The target is an Ecp2 effector protein domain-containing protein from Stachybotrys.

Target sequence: MRVSGLLAIVPLIAGVQSQGVGVGVKFEVSTNLEDCNAARPFVGWAGWYDDVDECNQLLDPVPNPRYGNAARATLVNPGWAVELFSELNCWGDSIYLDTPYACEATASGAVLHSWRLVRT

Starting binder sequence: QEKKMKQEEYEKEFLKQYKEYLKKNPISPEKAKEIRNRLYYLLTIKLNDDGEITQEEFEEKMKEYLKKLQ

Structure prediction before any mutation:
């Protein structure tokens, strides 16, 4: 006698998973690639898990051109990265920071104006 | 006799003091997030380079930087 017929149907809930509290990436912006490679940043931010995919403007009383076109991460937790964009609202040319201490600059030389934390 | 903090401890202690700051200083949610993101970076800038600070040093720097951001 064979007993068959337990279906373990696990509903796939299209998945928003709750993020814990924590920092996924720390990064800093420099005037240009030369300054970035020499560890001369203007300013930096931490990207927190609960803000994943949310666009952040680079807010400063005098933000452009003082922030520059280059950036590097200084902490990257596995599974996380930061995108930085040449325009507000996470549009335009972009750079992608997924490796600590590796500087990136916009290909066009455009100054960075926004950023967001993303999952890789 | 230095007590060294790990990253998880920095995050928890920072959020505790940050929440206390927001209770005393009602500000827009936008500004609160900018302070959180910038201040944590500033307080922890040396942690990835072999730097460690004691809990007492962290608390002192937190108060110092919050005054500057007012």
């Amino acid at each position: 006698m064979r007993v068959s017929g337990l279906l373990a149907i696990v509903p796939l809930i299209a998945g928003v998973q709750s993020q814990g509290v924590g920092v996924g990436v720390k990064f800093e912006v420099s005037t240009n690639l030369e300054d970035c490679n020499a560890a001369r940043p203007f300013v930096g931010w931490a990207g927190w898990y609960d803000d994943v995919d949310e666009c952040n403007q680079l807010l400063d009383p005098v933000p452009n051109p003082r922030y520059g076109n280059a950036a590097r991460a200084t902490l990257v937790n596995p599974g996380w990265a930061v995108e930085l964009f040449s325009e507000l609202n996470c549009w335009g040319d972009s750079i992608y920071l997924d490796t600590p201490y590796a500087c990136e600059a916009t290909a066009s030389g455009a100054v960075l104006h926004s950023w967001r934390l993303v999952r890789t | 006799q230095e007590k060294k903090m790990k990253q998880e401890e920095y995050e928890k202690e920072f959020l505790k003091q940050y929440k206390e700051y927001l209770k005393k200083n009602p500000i827009s949610p936008e500004k609160a997030k900018e302070i959180r993101n910038r201040l944590y970076y500033l307080l922890t800038i040396k942690l990835n380079d072999d730097g460690e600070i004691t809990q007492e040093e962290f608390e002192e720097k937190m108060k110092e930087y919050l005054k500057k951001l007012q």

Every structure here is computed, and each verdict on binding comes from assessing those predicted interfaces, with nothing measured.

The first mutant takes the starting binder as its template and adds R38N and Y40H, both in the second helix. R38 lies against the target's W45, while Y40 touches the target's V23, K26, A46 and W48. Predicted affinity falls sharply, and no reliable docking emerges. Both replacements are smaller and may cover less of the target, but their effects cannot be separated.

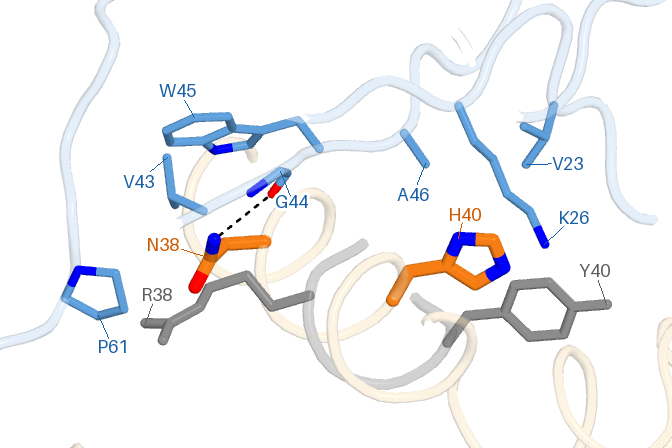
R38N and Y40H near the target's V23, K26, W45 and A46, with old side chains in gray, new ones in orange and target residues in blue. These views use one predicted model apiece and draw its polar contacts as dashes; only those that persist from model to model count as bonds in the text.

Next come Y40A and Y41F, at neighboring tyrosines. Y40 spans the patch just described, and Y41 rests on the target's E28, G44 and W45, hydrogen bonding to E28. The mutant comes out far behind in the prediction. A40 reaches only the target's W48. F41 keeps the ring's contacts and adds the target's K26, but it has no hydroxyl to offer E28. That lost bond may matter, though Y41F is not tested alone.

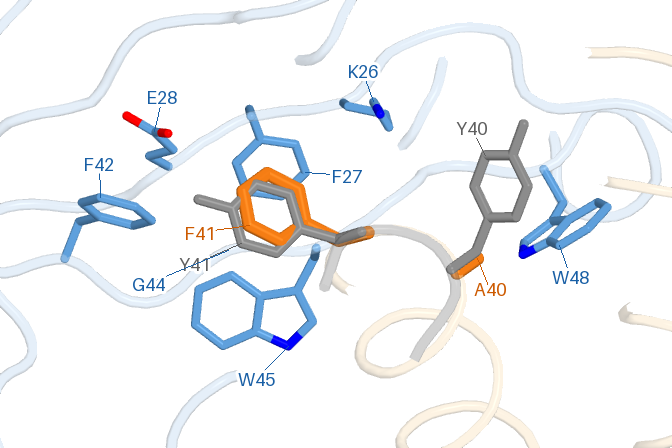
Y40A and Y41F with the target's K26, E28, G44, W45 and W48.

N37F and Y41N exchange a small polar residue for a ring, and a ring for a small polar residue. N37 sits against the target's W45, A46 and W115 and shares a backbone hydrogen bond with A46, while Y41 covers E28, G44 and W45. This is a much poorer predicted binder, without a dependable pose. Phenylalanine could crowd the close backbone approach, asparagine could leave a gap at 41, or both.

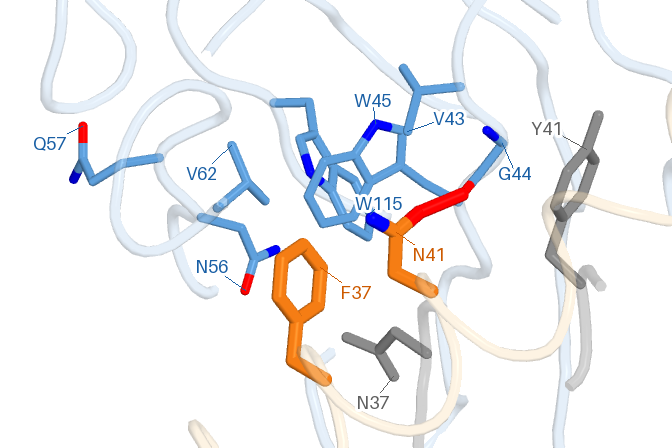
N37F and Y41N beside the target's G44, W45, N56 and W115.

R36A changes an arginine in the second helix that lies along the target's W48 and forms salt bridges with its D50 and D51. The mutation is expected to reduce affinity severely, and the binder finds no convincing placement. Alanine has neither the reach nor the charge to engage this acidic loop, which is the likely cost.

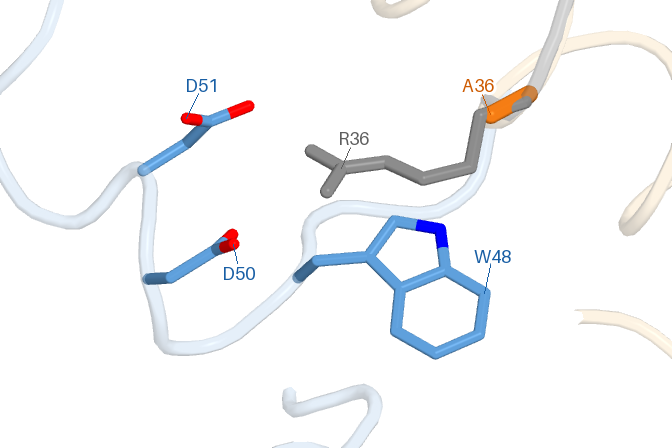
R36A overlaid on the template's pose, with the target's W48, D50 and D51.

Further along that helix, T44L replaces a threonine that hydrogen bonds to the target's K26 through both backbone and side chain. Predicted affinity drops steeply, leaving the pose uncertain. Leucine is bulkier and lacks a hydroxyl, so it probably makes a poor neighbor for the lysine's charged tip.

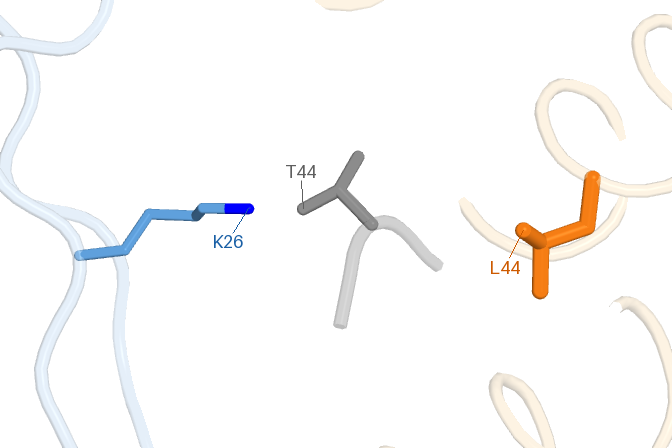
T44L and the target's K26, shown in the template's pose.

F14R and N37Y involve both the first and second helices. F14 leans on the target's W48, and N37 nestles among its W45, A46 and W115. The pair is predicted to destabilize the complex greatly, and no trustworthy arrangement appears. A ring at 37 may again be too large, although trading the hydrophobic F14 for a charged residue could also be responsible.

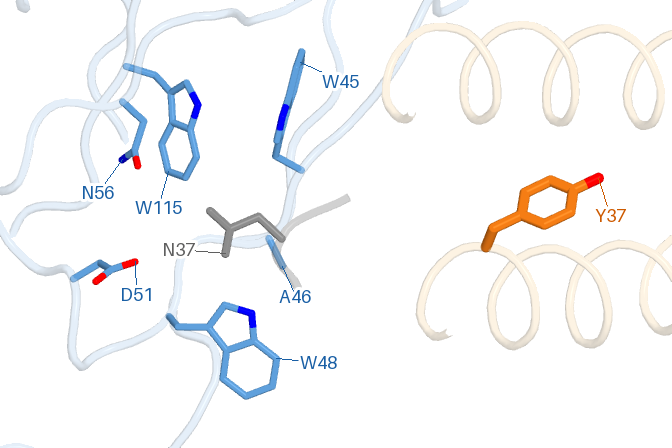
N37Y laid onto the template's pose, among the target's W45, A46, W48 and W115.

Another mutant joins Y40A to N48D. The binder's Y40 contacts the target's V23, K26, A46 and W48, whereas the binder's N48 only grazes K26, T74 and Y101. It comes out behind in the prediction. A40 again retains just the target's W48, the new D48 forms a salt bridge with K26, and the binder's E34 picks up packing against W45 and L59. A new salt bridge evidently does not guarantee a better design, and the contacts do not settle which mutation is at fault.

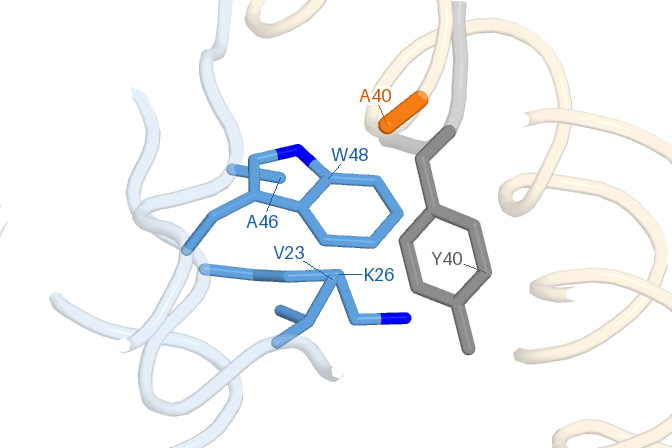
Y40A with the target's V23, K26, A46 and W48.

K33Q and R38L each remove a positive charge. K33 forms salt bridges with the target's D51 and E54 and a hydrogen bond with N56, while R38 rests on W45. The result is a far poorer predicted binder, with no clear docking. Glutamine cannot replace the ionic attraction to the acidic loop, a plausible explanation, but R38L may contribute too.

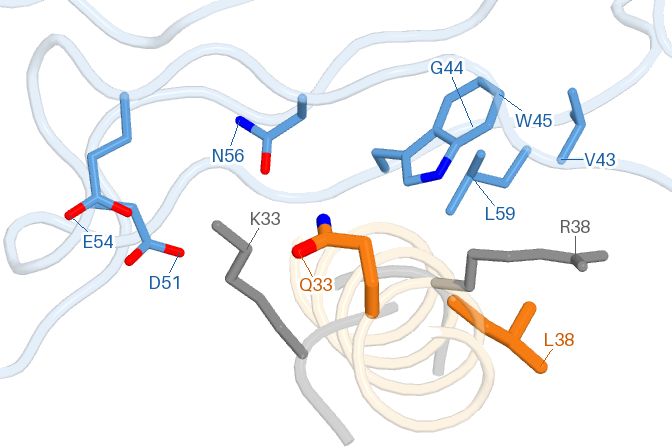
K33Q and R38L placed on the template's pose, near the target's W45, D51, E54 and N56.

Q7W and Y40M follow. Q7, in the first helix, just brushes the target's V23, L75 and N77, and Y40 fills the space by V23, K26, A46 and W48. Predicted affinity falls a long way. With no reliable pose to inspect, it is unclear whether the bulky tryptophan or the flexible methionine is to blame.

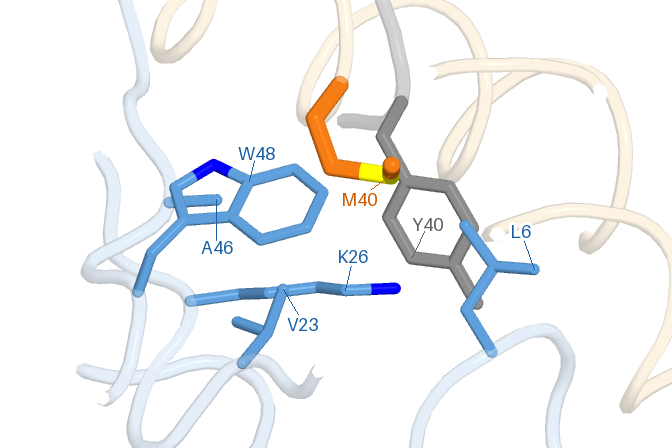
Y40M beside the target's V23, K26, A46 and W48.

E11L alters a glutamate in the first helix that touches the target's G22 and hydrogen bonds to the backbone of V23. It is predicted to destabilize the complex badly, and the binder's position becomes uncertain. The target's loop here is rich in glycine and valine, but its backbone is still polar, and leucine's side chain presumably cannot satisfy it.

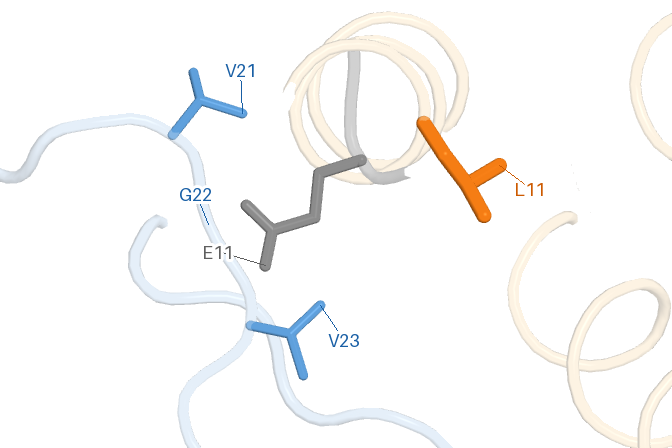
E11L overlaid on the template's pose, with the target's V21, G22 and V23.

R36K returns to the arginine that lies on the target's W48 and pairs with D50 and D51. This mutant comes out ahead in the prediction and becomes the template. K36 keeps the W48 contact and the salt bridge to D51, though the bridge to D50 goes, as does the one between the binder's K33 and D51. Set beside R36A, this suggests that a long, positive side chain suits the site. The contacts do not explain why lysine is preferred to arginine.

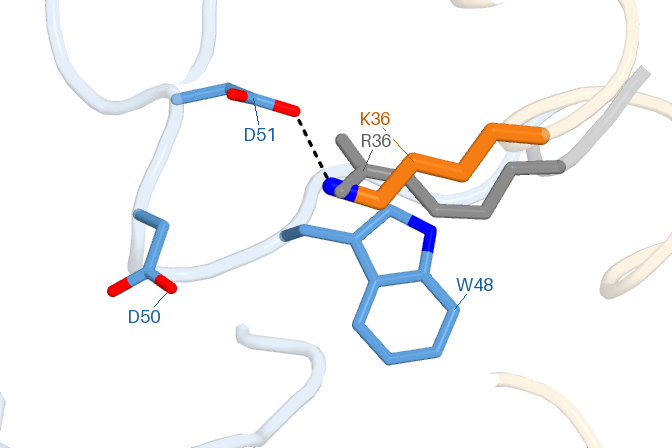
R36K with the target's W48, D50 and D51.

On the new template, Y41L replaces the tyrosine that covers the target's G44 and W45 and hydrogen bonds to E28. Predicted affinity plunges, and no credible pose remains. Glycine leaves a flat stretch of strand that likely suits a ring, and leucine supplies neither that shape nor a hydroxyl.

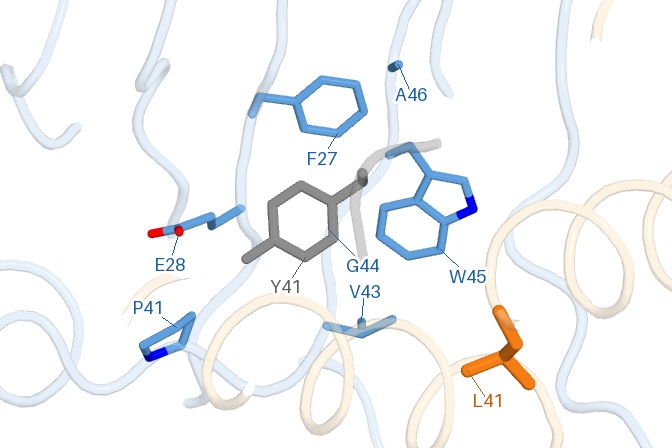
Y41L in the template's pose, near the target's E28, G44 and W45.

E34F and K36I swap charged residues for hydrophobic ones. E34 packs against and hydrogen bonds to the target's W45, and K36 contacts W48 and D51. Together they are expected to reduce affinity drastically, and the docking is unresolved. Each removes a polar interaction, so either could account for the loss.

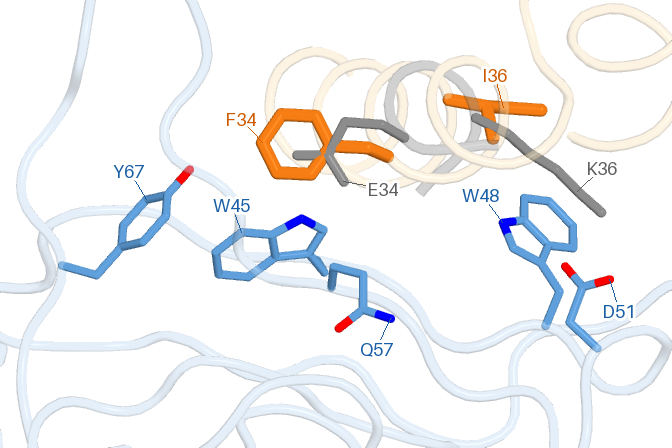
E34F and K36I laid onto the template's pose, with the target's W45, W48 and D51.

K36M changes only the lysine that runs along the target's W48 to reach D51. The mutant lands far behind in the prediction, without a dependable placement. Methionine is similar to lysine in length and flexibility but is neutral, making this the clearest sign that position 36 needs its positive charge.

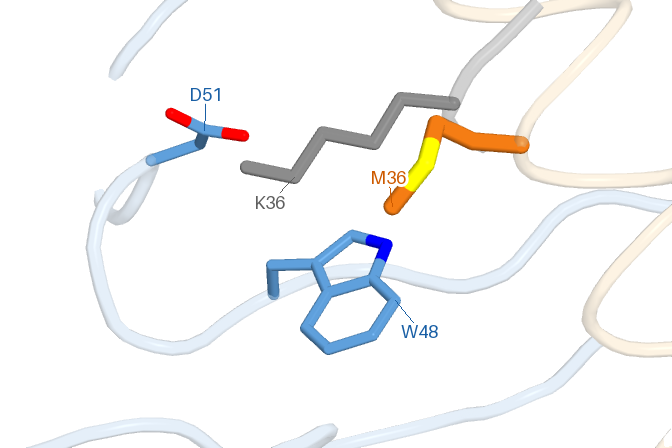
K36M on the template's pose, beside the target's W48 and D51.

L43I and I45N sit on either side of the binder's T44. L43 has no lasting contact with the target, and I45 only skims its E28. The pair is expected to enhance affinity, and both mutations join R36K in the template. I43 still makes no consistent contact, while N45 hydrogen bonds to the target's E28 and T74. Nearby, the binder's N37 gains packing on A46, Y40 gains packing on K26, and T44 gains a backbone hydrogen bond to K26. An amide plausibly suits this polar edge better than isoleucine, but an indirect effect of L43I cannot be excluded.

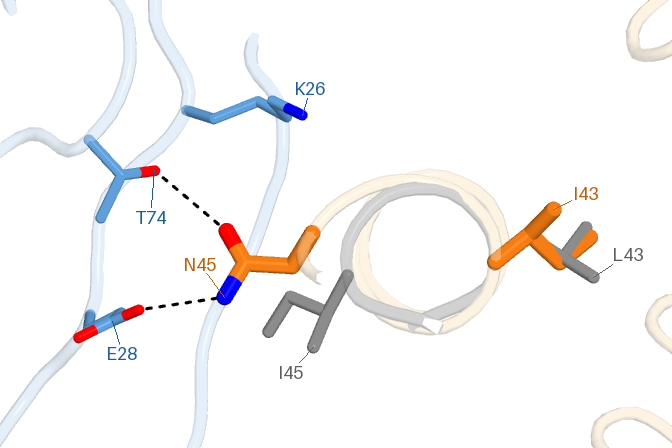
L43I and I45N with the target's K26, E28 and T74.

E11L and Y41L are now combined on this template. E11 meets the target's G22 and the V23 backbone, and Y41 meets E28, G44 and W45. Predicted affinity is much lower, with no reliable docking. Both leucines remove side-chain hydrogen bonds, and the result agrees with how each fared alone on an earlier template.

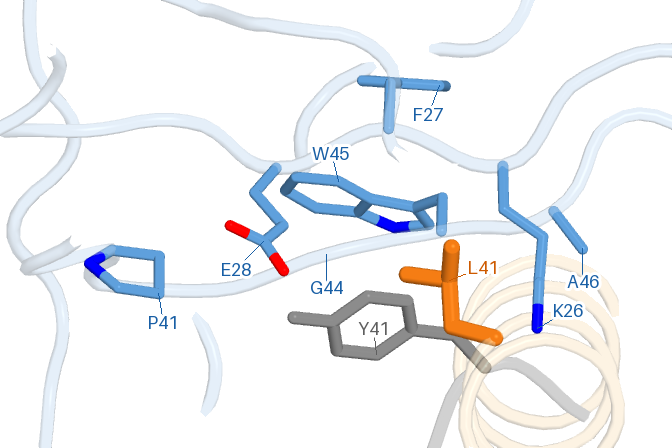
Y41L overlaid on the template's pose, near the target's K26, E28, G44 and W45.

F14V and Y40S shrink aromatic residues that both touch the target's W48, with Y40 also reaching V23, K26 and A46. This is a far poorer predicted binder. V14 and S40 still touch W48, and S40 hydrogen bonds to the target's K26. The binder's E11 gives up G22 and its bond to the V23 backbone, instead packing on V23 and forming a salt bridge with K26. The binder's N37 loses packing on A46, while K36 gains a backbone hydrogen bond to W48. Removing both rings may leave that tryptophan too thinly covered.

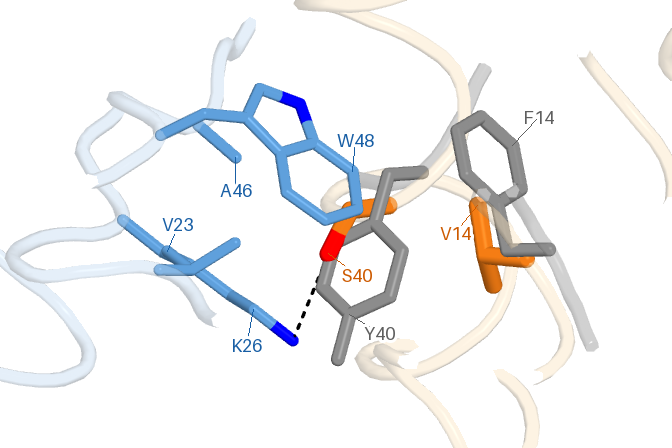
F14V and Y40S with the target's V23, K26, A46 and W48.

I35L is paired with Y40A. I35 makes no regular contact with the target, and Y40 lies across its V23, K26, A46 and W48. Predicted affinity rises, and both mutations are kept. L35 stays off the interface, and A40 touches only W48. The binder's Y41 now also packs against the target's K26 and F42, and T44 against K26. In the first helix, E11 loses its bond to the V23 backbone, and L15 leaves V21 and W48.

Alanine may give its neighbors room to settle closer, and leucine generally favors a helix more than isoleucine does. Yet Y40A also appeared in mutants that fell behind, with different partners and an earlier template, so any benefit seems to depend on context.

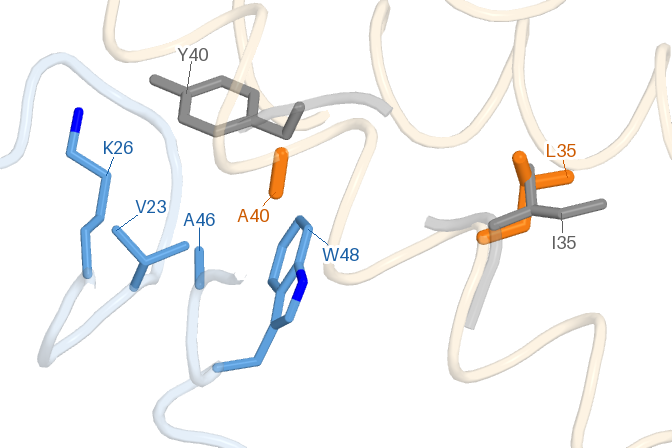
I35L and Y40A with the target's V23, K26, A46 and W48.

That mutant is the best design overall. It carries I35L, R36K, Y40A, L43I and I45N, has a confidently modelled interface, and is a far better predicted binder than the starting design.

Final binder sequence: QEKKMKQEEYEKEFLKQYKEYLKKNPISPEKAKELKNRLAYLITNKLNDDGEITQEEFEEKMKEYLKKLQ

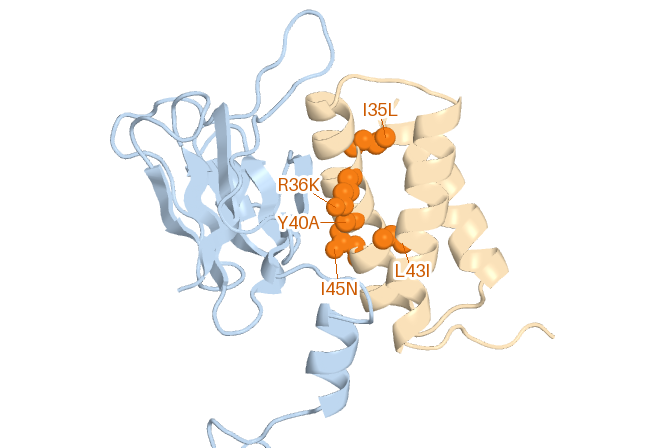
The whole final complex, with the target in pale blue, the binder in pale orange and side chains that differ from the start as orange spheres.

The predictions favor a helix laid across the target's W45 and W48, with positive charge facing the adjacent acidic loop. At binder position 36 they prefer lysine, which pairs with the target's D51, and disfavor neutral replacements. The binder's K33 reaches E54 and N56, while E34 and R38 contact W45. Its compact N37 fits by W45 and W115 and bonds to the A46 backbone. These four look worth keeping, although they were only mutated in pairs.

Further along, the predictions favor tyrosine at 41, with its ring over the target's G44 and W45 and its hydroxyl at E28. They also favor small polar residues at binder positions 44 and 45, where threonine and asparagine both hydrogen bond to the target's K26 in the final model. Position 40 can be as small as alanine in the right setting. In the first helix, F14 helps cover the target's W48, and Y10 touches Q19 and G20. Glutamate is preferred to leucine at 11, even though it ends up near the target's like-charged D50 and bonds to G20 through its backbone.

The main thing to avoid is trading a polar contact for a hydrophobic side chain, which lowers predicted affinity sharply at binder positions 11, 36, 41 and 44. Bulky rings at 37, and shrinking 14 and 40 together, also look unfavorable.